Sequence changes in a minibinder against a flavin reductase-like protein

The starting design was a 92-residue helical minibinder with a long N-terminal loop, modelled against a flavin reductase-like domain-containing protein from Mycobacteriales. All structures and outcomes described here were computed, and no affinity was measured.

Target sequence: MEESALSPEVLRGAYGAFPSGVTALCAMGDDRAVGMAASSFTSVSLEPALVSVCVARSSTTWPVLRRARRLGVSVLSEAQDSAARALAAKDASRRFDNIDWESSSDGAIFVRGSALWLDCSVVEEVPAGDHEIVVLAIERLYAYPDIEPIVFHSSRFRKLS

Starting design: NFFFLLAPHSFDGEPTPEGDFNEAMYDLADQITDEREQDAFADGVNALLMADGNPARQRRVLARIRRRFPRLFPDLVQIVRDYYAARAREQQ

Folding the sequences together gives this model.
């Protein structure tokens, strides 16, 4: 039995042993859609209705998203691996070119075809090493239970079936 | 169908060594048309990253990748070298 190093390279792979969904965190910026993807989405509380995501402190997207009045969280479907990749692209100006999305009057952005839409506001940002745990309050919820989600596992996008 | 060096918490692409590595490896893997072979390539790359800090294991993984993907291997090695060189510069 060989012990693994605790390097970022090892940890990223090792964390993939725990399967997750993928969420899109999106909002309207000054004059364009802004967003990123995350696999760290977790439910937190039923009353009040809270969820969380972890965001790297080095993120250049999160500072823009945190300023929005509302943040749209979309649980991506099994058909949306390309959207997940696009939201991770280096050129942030091109991320939404091939994504079918809509905005609310309060500036939340939702990815159409997703399994769940959460219209959220930021409640708290808790420092945690090189990341923050962002706690979000759910203001509105739209569920599409017949849509199957994408799974992130072993550094791959997978389907449930 | 796969990602490398993604944080399990957030996916915010940027001009970083991780982002550069990911794009280069995606381009390389896209040359593989057979889905099972593409998955095996991705598994090899991830196994190599998981072997960080263990040179003997890294050599074994590299040998396996070389045997299965000999045409792509030189480019893969260059991508890995570029990544670790950039990582080393960030730590200084």
């Amino acid at each position: 039995m060989e012990e693994s190093a605790l390097s970022p390279e090892v940890l990223r792979g090792a964390y993939g042993a725990f399967p997750s969904g993928v969420t899109a965190l999106c909002a309207m910026g000054d004059d364009r859609a802004v967003g990123m993807a995350a696999s760290s989405f977790t439910s937190v509380s039923l009353e009040p209705a809270l969820v969380s995501v972890c965001v790297a402190r080095s993120s250049t997207t999160w500072p823009v998203l945190r300023r929005a009045r509302r943040l749209g969280v979309s649980v991506l479907s099994e058909a949306q691996d390309s959207a997940a990749r696009a939201l991770a692209a280096k050129d942030a100006s091109r991320r939404f070119d091939n994504i079918d999305w809509e905005s609310s009057s309060d500036g939340a952005i939702f990815v159409r075809g997703s399994a769940l839409w959460l219209d959220c506001s930021v409640v708290e940002e808790v420092p945690a090493g090189d990341h923050e745990i962002v706690v979000l309050a759910i203001e509105r919820l739209y569920a599409y239970p017949d849509i199957e989600p994408i799974v992130f596992h072993s550094s791959r996008f997978r389907k449930l079936s | 169908n796969f990602f490398f060096l993604l944080a399990p918490h957030s996916f915010d692409g940027e001009p970083t060594p991780e982002g550069d590595f990911n794009e280069a490896m995606y381009d390389l893997a896209d040359q593989i048309t057979d889905e099972r072979e593409q998955d095996a390539f991705a598994d090899g790359v991830n196994a190599l990253l998981m072997a960080d800090g263990n040179p003997a294991r890294q050599r074994r993984v590299l040998a396996r990748i070389r045997r299965r993907f000999p045409r792509l291997f030189p480019d893969l090695v260059q991508i890995v070298r570029d990544y670790y060189a950039a990582r080393a510069r960030e730590q200084q």

The binder's loop lay along the target, placing F11 against target A37, S39 and F152. Acidic binder residues paired with target R12, K90, R95 and R156, while binder L49 and M50 rested on the target helix bearing E9. Each trial altered the best design so far, called the reference.

Trial 1 combined E23D and N46L. Binder E23 had formed a salt bridge with target K90, and N46 had grazed target S154 and S155. The pair tended to improve predicted binding and was carried forward. D23 kept the bridge, while L46 settled against target G13 and S154, plausibly burying more nonpolar surface.

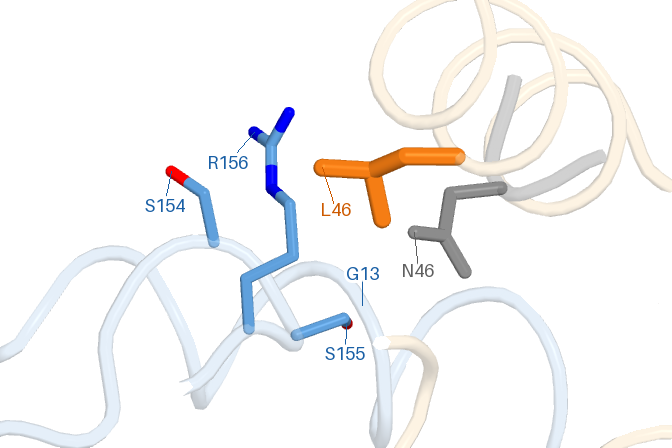
N46L, with the old side chain in gray, the new one in orange and target G13, S154, S155 and R156 in blue. These views use one predicted model apiece and draw its polar contacts as dashes; the description keeps to bonds found in a majority of the models.

Trial 2 introduced D12I and M50T. In the reference, binder D12 only brushed target T60, whereas M50 covered target V10, G13 and A14. Benchmarked against the reference, the variant ranked far lower for predicted binding. It could not be placed reliably on the target, so losing either the charge or methionine's reach may have been responsible.

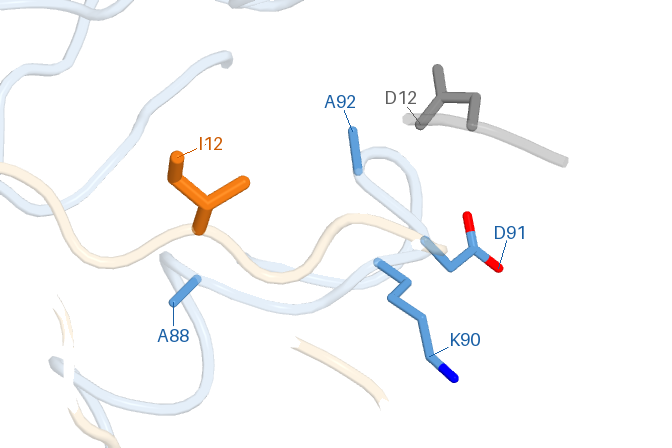
D12I, overlaid on the earlier design's pose, with target A88, K90, D91 and A92.

Trial 3 made N1G, H9N and L46N. Binder N1 had skimmed target R156 and F157, H9 had no stable partner in this reference, and L46 lay against target G13 and S154. The variant was predicted to be the weaker binder. G1 stayed peripheral, N9 met target A56, and N46 hydrogen-bonded to target S155. Losing leucine's nonpolar contact was a plausible cause, consistent with trial 1.

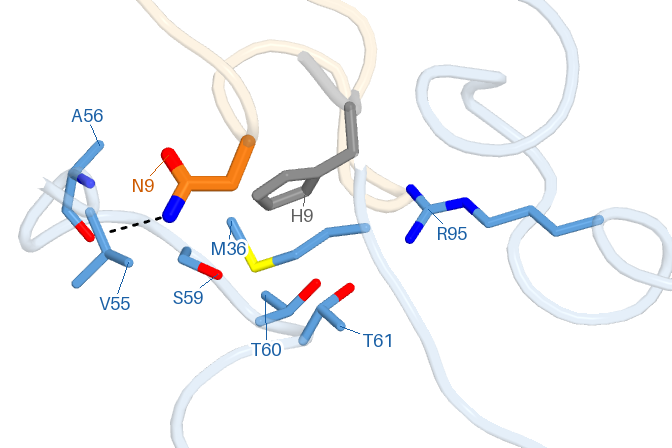
H9N with target M36, V55, A56 and nearby residues.

Trial 4 paired H9N with E18F. Binder H9 lacked a stable partner, and E18 had a salt bridge to target R12. The changes helped predicted binding and were kept. N9 made backbone hydrogen bonds with target S39 and S40 and nestled against C54 and H131, while F18 lay against target R12. Better seating of the loop may have outweighed the lost bridge.

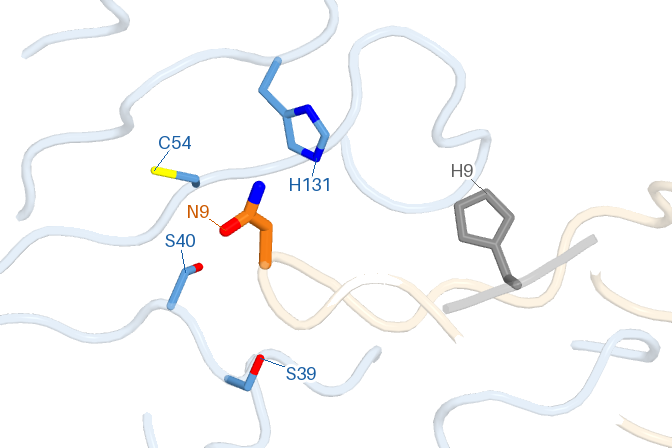
H9N with target S39, S40, C54 and H131, the old binder overlaid on the new pose.

Trial 5 tested E14Q and L49K. Binder E14 had lightly touched target K90, and L49 had rested on target E9. Carrying both, the binder was expected to attach far less firmly. Q14 hydrogen-bonded to target T60, and K49 left target E9 for S155. These polar contacts perhaps failed to replace leucine's fit against the helix.

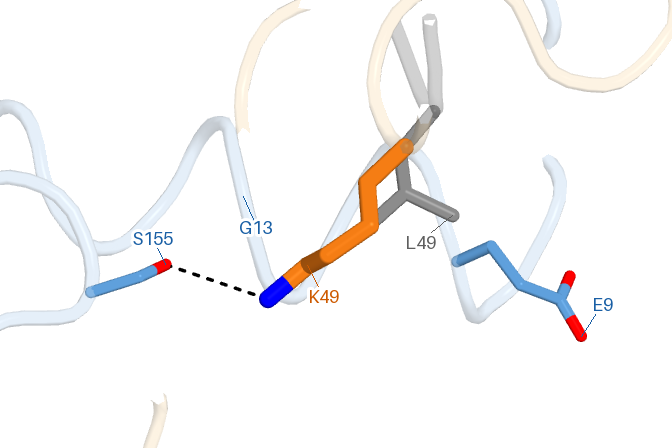
L49K with target E9, G13 and S155.

Trial 6 comprised F3K and A7F, where binder F3 had contacted target R156 and A7 target R12. Relative to the reference, predicted affinity was lowered. K3 formed a salt bridge with target D81 and met F157, while F7 reached target R12 and H131. These added contacts did not explain the decline.

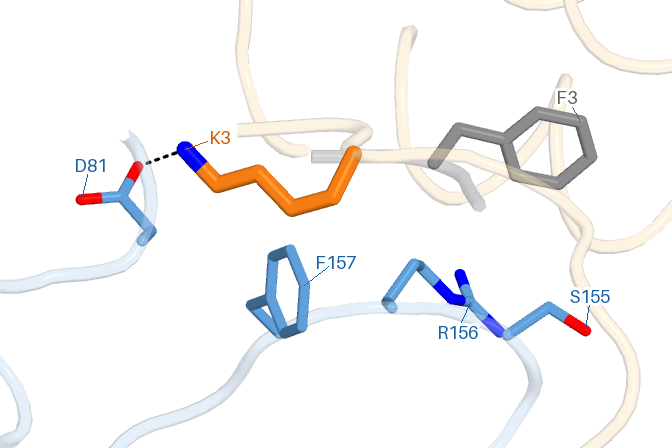
F3K with target D81, S155, R156 and F157.

Trial 7 combined P8V, F11Q and F18D. Binder P8 had lain against target Y15, F18 against target R12, and F11 among target V22, A37, S39, A88, F152 and F157. The set tended to worsen predicted binding greatly. D18 paired with target R12, but V8 and Q11 made only glancing contacts. Removing an aromatic ring from a largely nonpolar pocket was the likeliest cause.

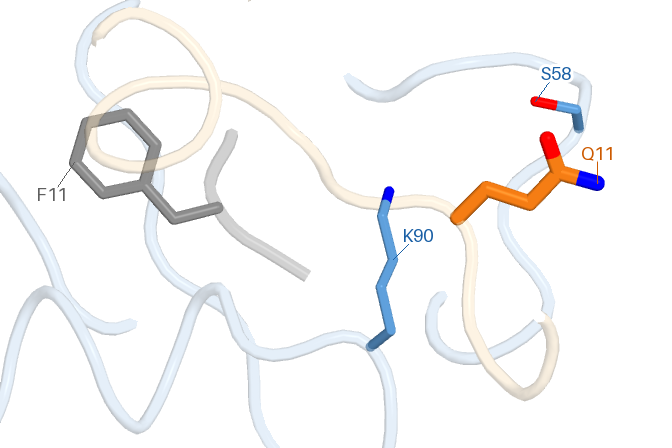
F11Q with target S58 and K90, the old binder overlaid on the new pose.

Trial 8 introduced F11A and G13W. Binder F11 had filled that pocket, and binder G13 had shared a backbone hydrogen bond with target A88. Against the reference, the variant ranked lower for predicted binding. A11 touched only target M36 and A37, and W13 leaned on target K90. The bond to target A88 disappeared, as did two backbone bonds from binder N9 and the bridge from binder D20, suggesting an underfilled pocket and a displaced loop.

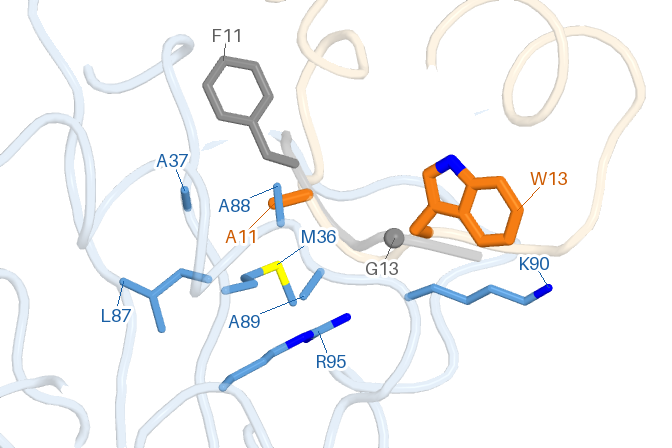
F11A and G13W with target M36, A37, A88, K90 and nearby residues.

Trial 9 made P8I and F18E. Binder P8 had contacted target Y15 and S39, and F18 target R12. The variant was predicted to be about as good a binder as the reference, which was retained. I8 touched target R12, Y15 and H131, and E18 restored the bridge to R12. An aromatic ring at binder position 18 therefore seemed dispensable.

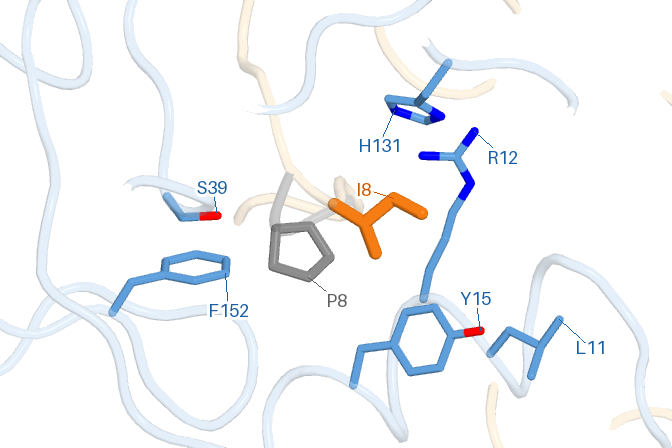
P8I with target R12, Y15, S39, H131 and nearby residues.

Trial 10 tested E14F and F18L, where binder E14 had grazed target K90 and F18 had lain against target R12. The changes hurt predicted binding severely. Both new residues kept much the same contacts, leaving the size of the loss unexplained.

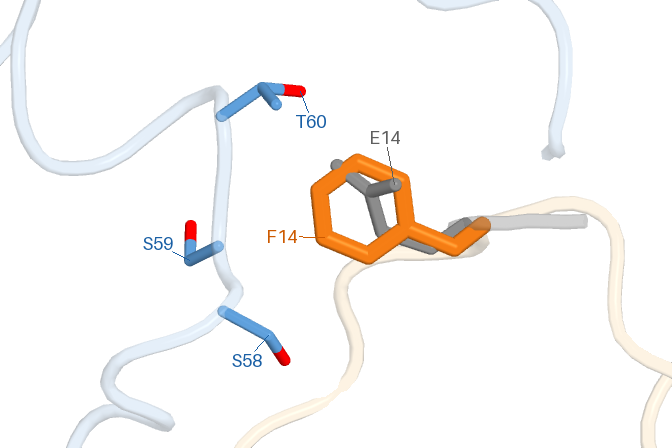
E14F with target S58, S59 and T60.

Trial 11 paired S10Y with P15Y. Binder S10 had hydrogen-bonded to the backbone of target A56, and P15 had brushed target K90. Carrying both tyrosines, the binder was expected to attach about as firmly, and neither was kept. Binder Y10 lay across target M36, V55 and A56, and binder Y15 against target K90. The added surface may have offset the lost hydrogen bond.

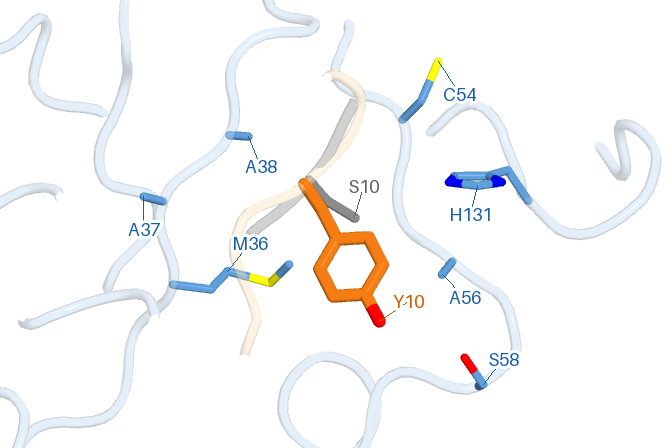
S10Y with target M36, C54, A56 and nearby residues.

Trial 12 comprised F3K, P8T and A29G. Binder F3 had touched target R156, P8 had contacted target Y15 and S39, and A29 had no regular partner. Relative to the reference, predicted affinity was greatly raised, and all three were carried forward. K3 formed a salt bridge with target D81 and a backbone hydrogen bond with target F157. T8 stayed on target Y15, G29 remained unengaged, and binder F4 and L5 gained contacts with target R85 and F157, respectively. Because F3K had also appeared in trial 6, the gain probably depended on the combination, perhaps through a loop freed of proline's constraint.

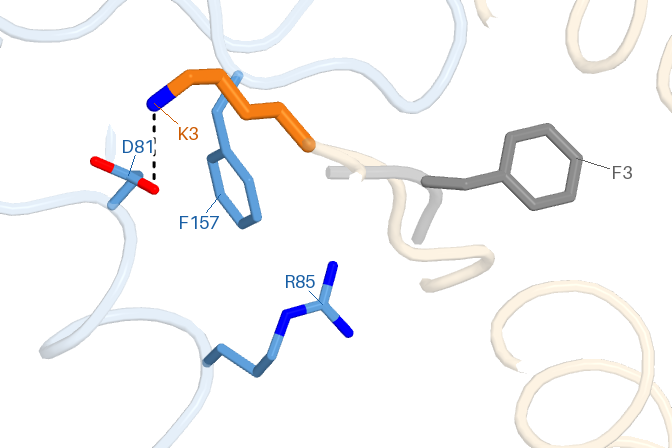
F3K with target D81, R85 and F157, the old binder overlaid on the new pose.

Trial 13 combined E14S, D43W and Y84H. Binder E14 now hydrogen-bonded to target S58 and S59, D43 paired with target R156, and Y84 skimmed target E9. The set tended to worsen predicted binding sharply. S14 bonded to the backbone of target T60, W43 lay on target S154 and R156, and H84 had no lasting contact. Losing the salt bridge and several loop hydrogen bonds, including those from binder D12 to target T61, probably contributed.

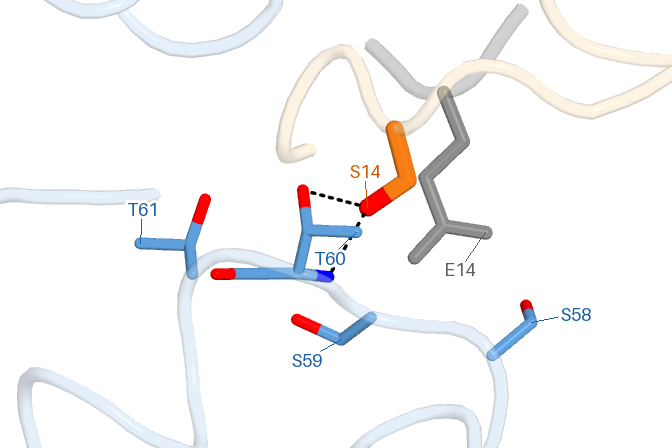
E14S with target S58, S59, T60 and T61.

Trial 14 introduced G13L and N54L. Binder G13 had hydrogen-bonded to target A88, and N54 to target E2. Benchmarked against the reference, the variant ranked lower for predicted binding. L13 kept its backbone bond, but L54 only grazed the target's N-terminus, and binder D12 lost contacts with target S59, T60 and T61. Bulk at position 13 may have nudged its neighbor aside.

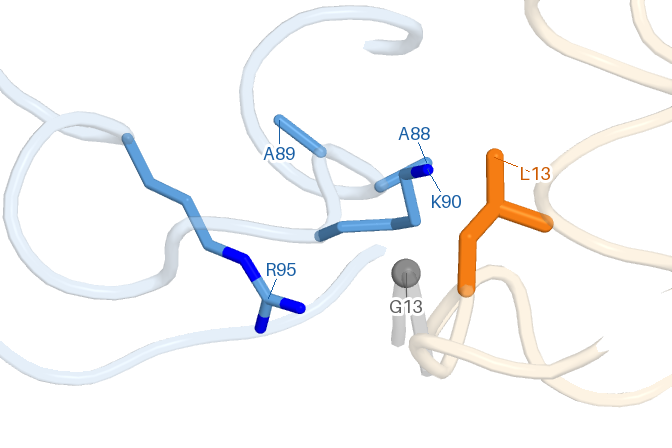
G13L with target A88, A89, K90 and R95.

Trial 15 made D20Q and L49R. Binder D20 had paired with target K90, and L49 had rested on target E9. Versus the reference, the variant was predicted to be much the weaker binder. Q20 lost the bridge, and although R49 still touched target E9, binder D52 and Y83 lost contacts with target S7 and E9, respectively. Either disruption could have contributed.

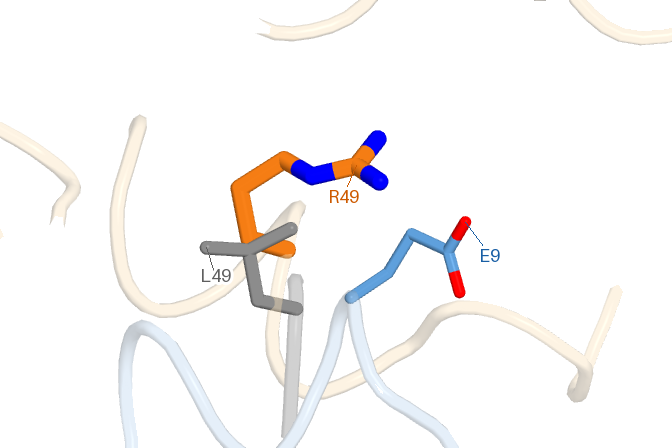
L49R with target E9.

The best design came from trial 12 and carried F3K, P8T, H9N, E18F, E23D, A29G and N46L. Its interface was modelled with confidence, and it ranked far above the start for predicted binding.

Final design: NFKFLLATNSFDGEPTPFGDFNDAMYDLGDQITDEREQDAFADGVLALLMADGNPARQRRVLARIRRRFPRLFPDLVQIVRDYYAARAREQQ

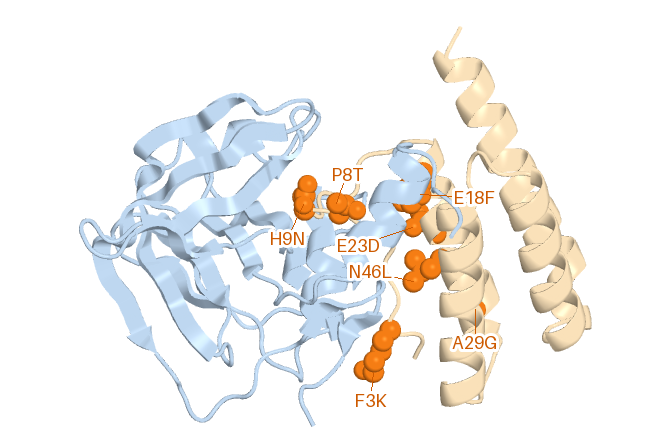
The final complex, with the target in pale blue, the binder in pale orange and side chains differing from the start as orange spheres.

The predictions favored a closely seated binder loop, although no change was tested alone. That loop had aromatic F11 in the pocket by target A37 and F152, asparagine at position 9 beside target S39 and S40, and glycine at 13. Acidic D12 and E14 hydrogen-bonded along target S58 to T61. Lysine at position 3, facing target D81, was favored when accompanied by T8 and G29.

On the binder's helices, the predictions favored acids at 20 and 23 for target K90 and at 39 and 43 for target R156. They also favored nonpolar L46 by target S154 and S155, with L49 and M50 on the target's E9 helix. Binder positions 8, 10, 15 and 18 tolerated some variation. The combinations to avoid were those that removed the F11 ring, enlarged position 13, put a positive charge at 49, made 46 or 50 polar, or gave up the acids at 12, 14, 20 or 43.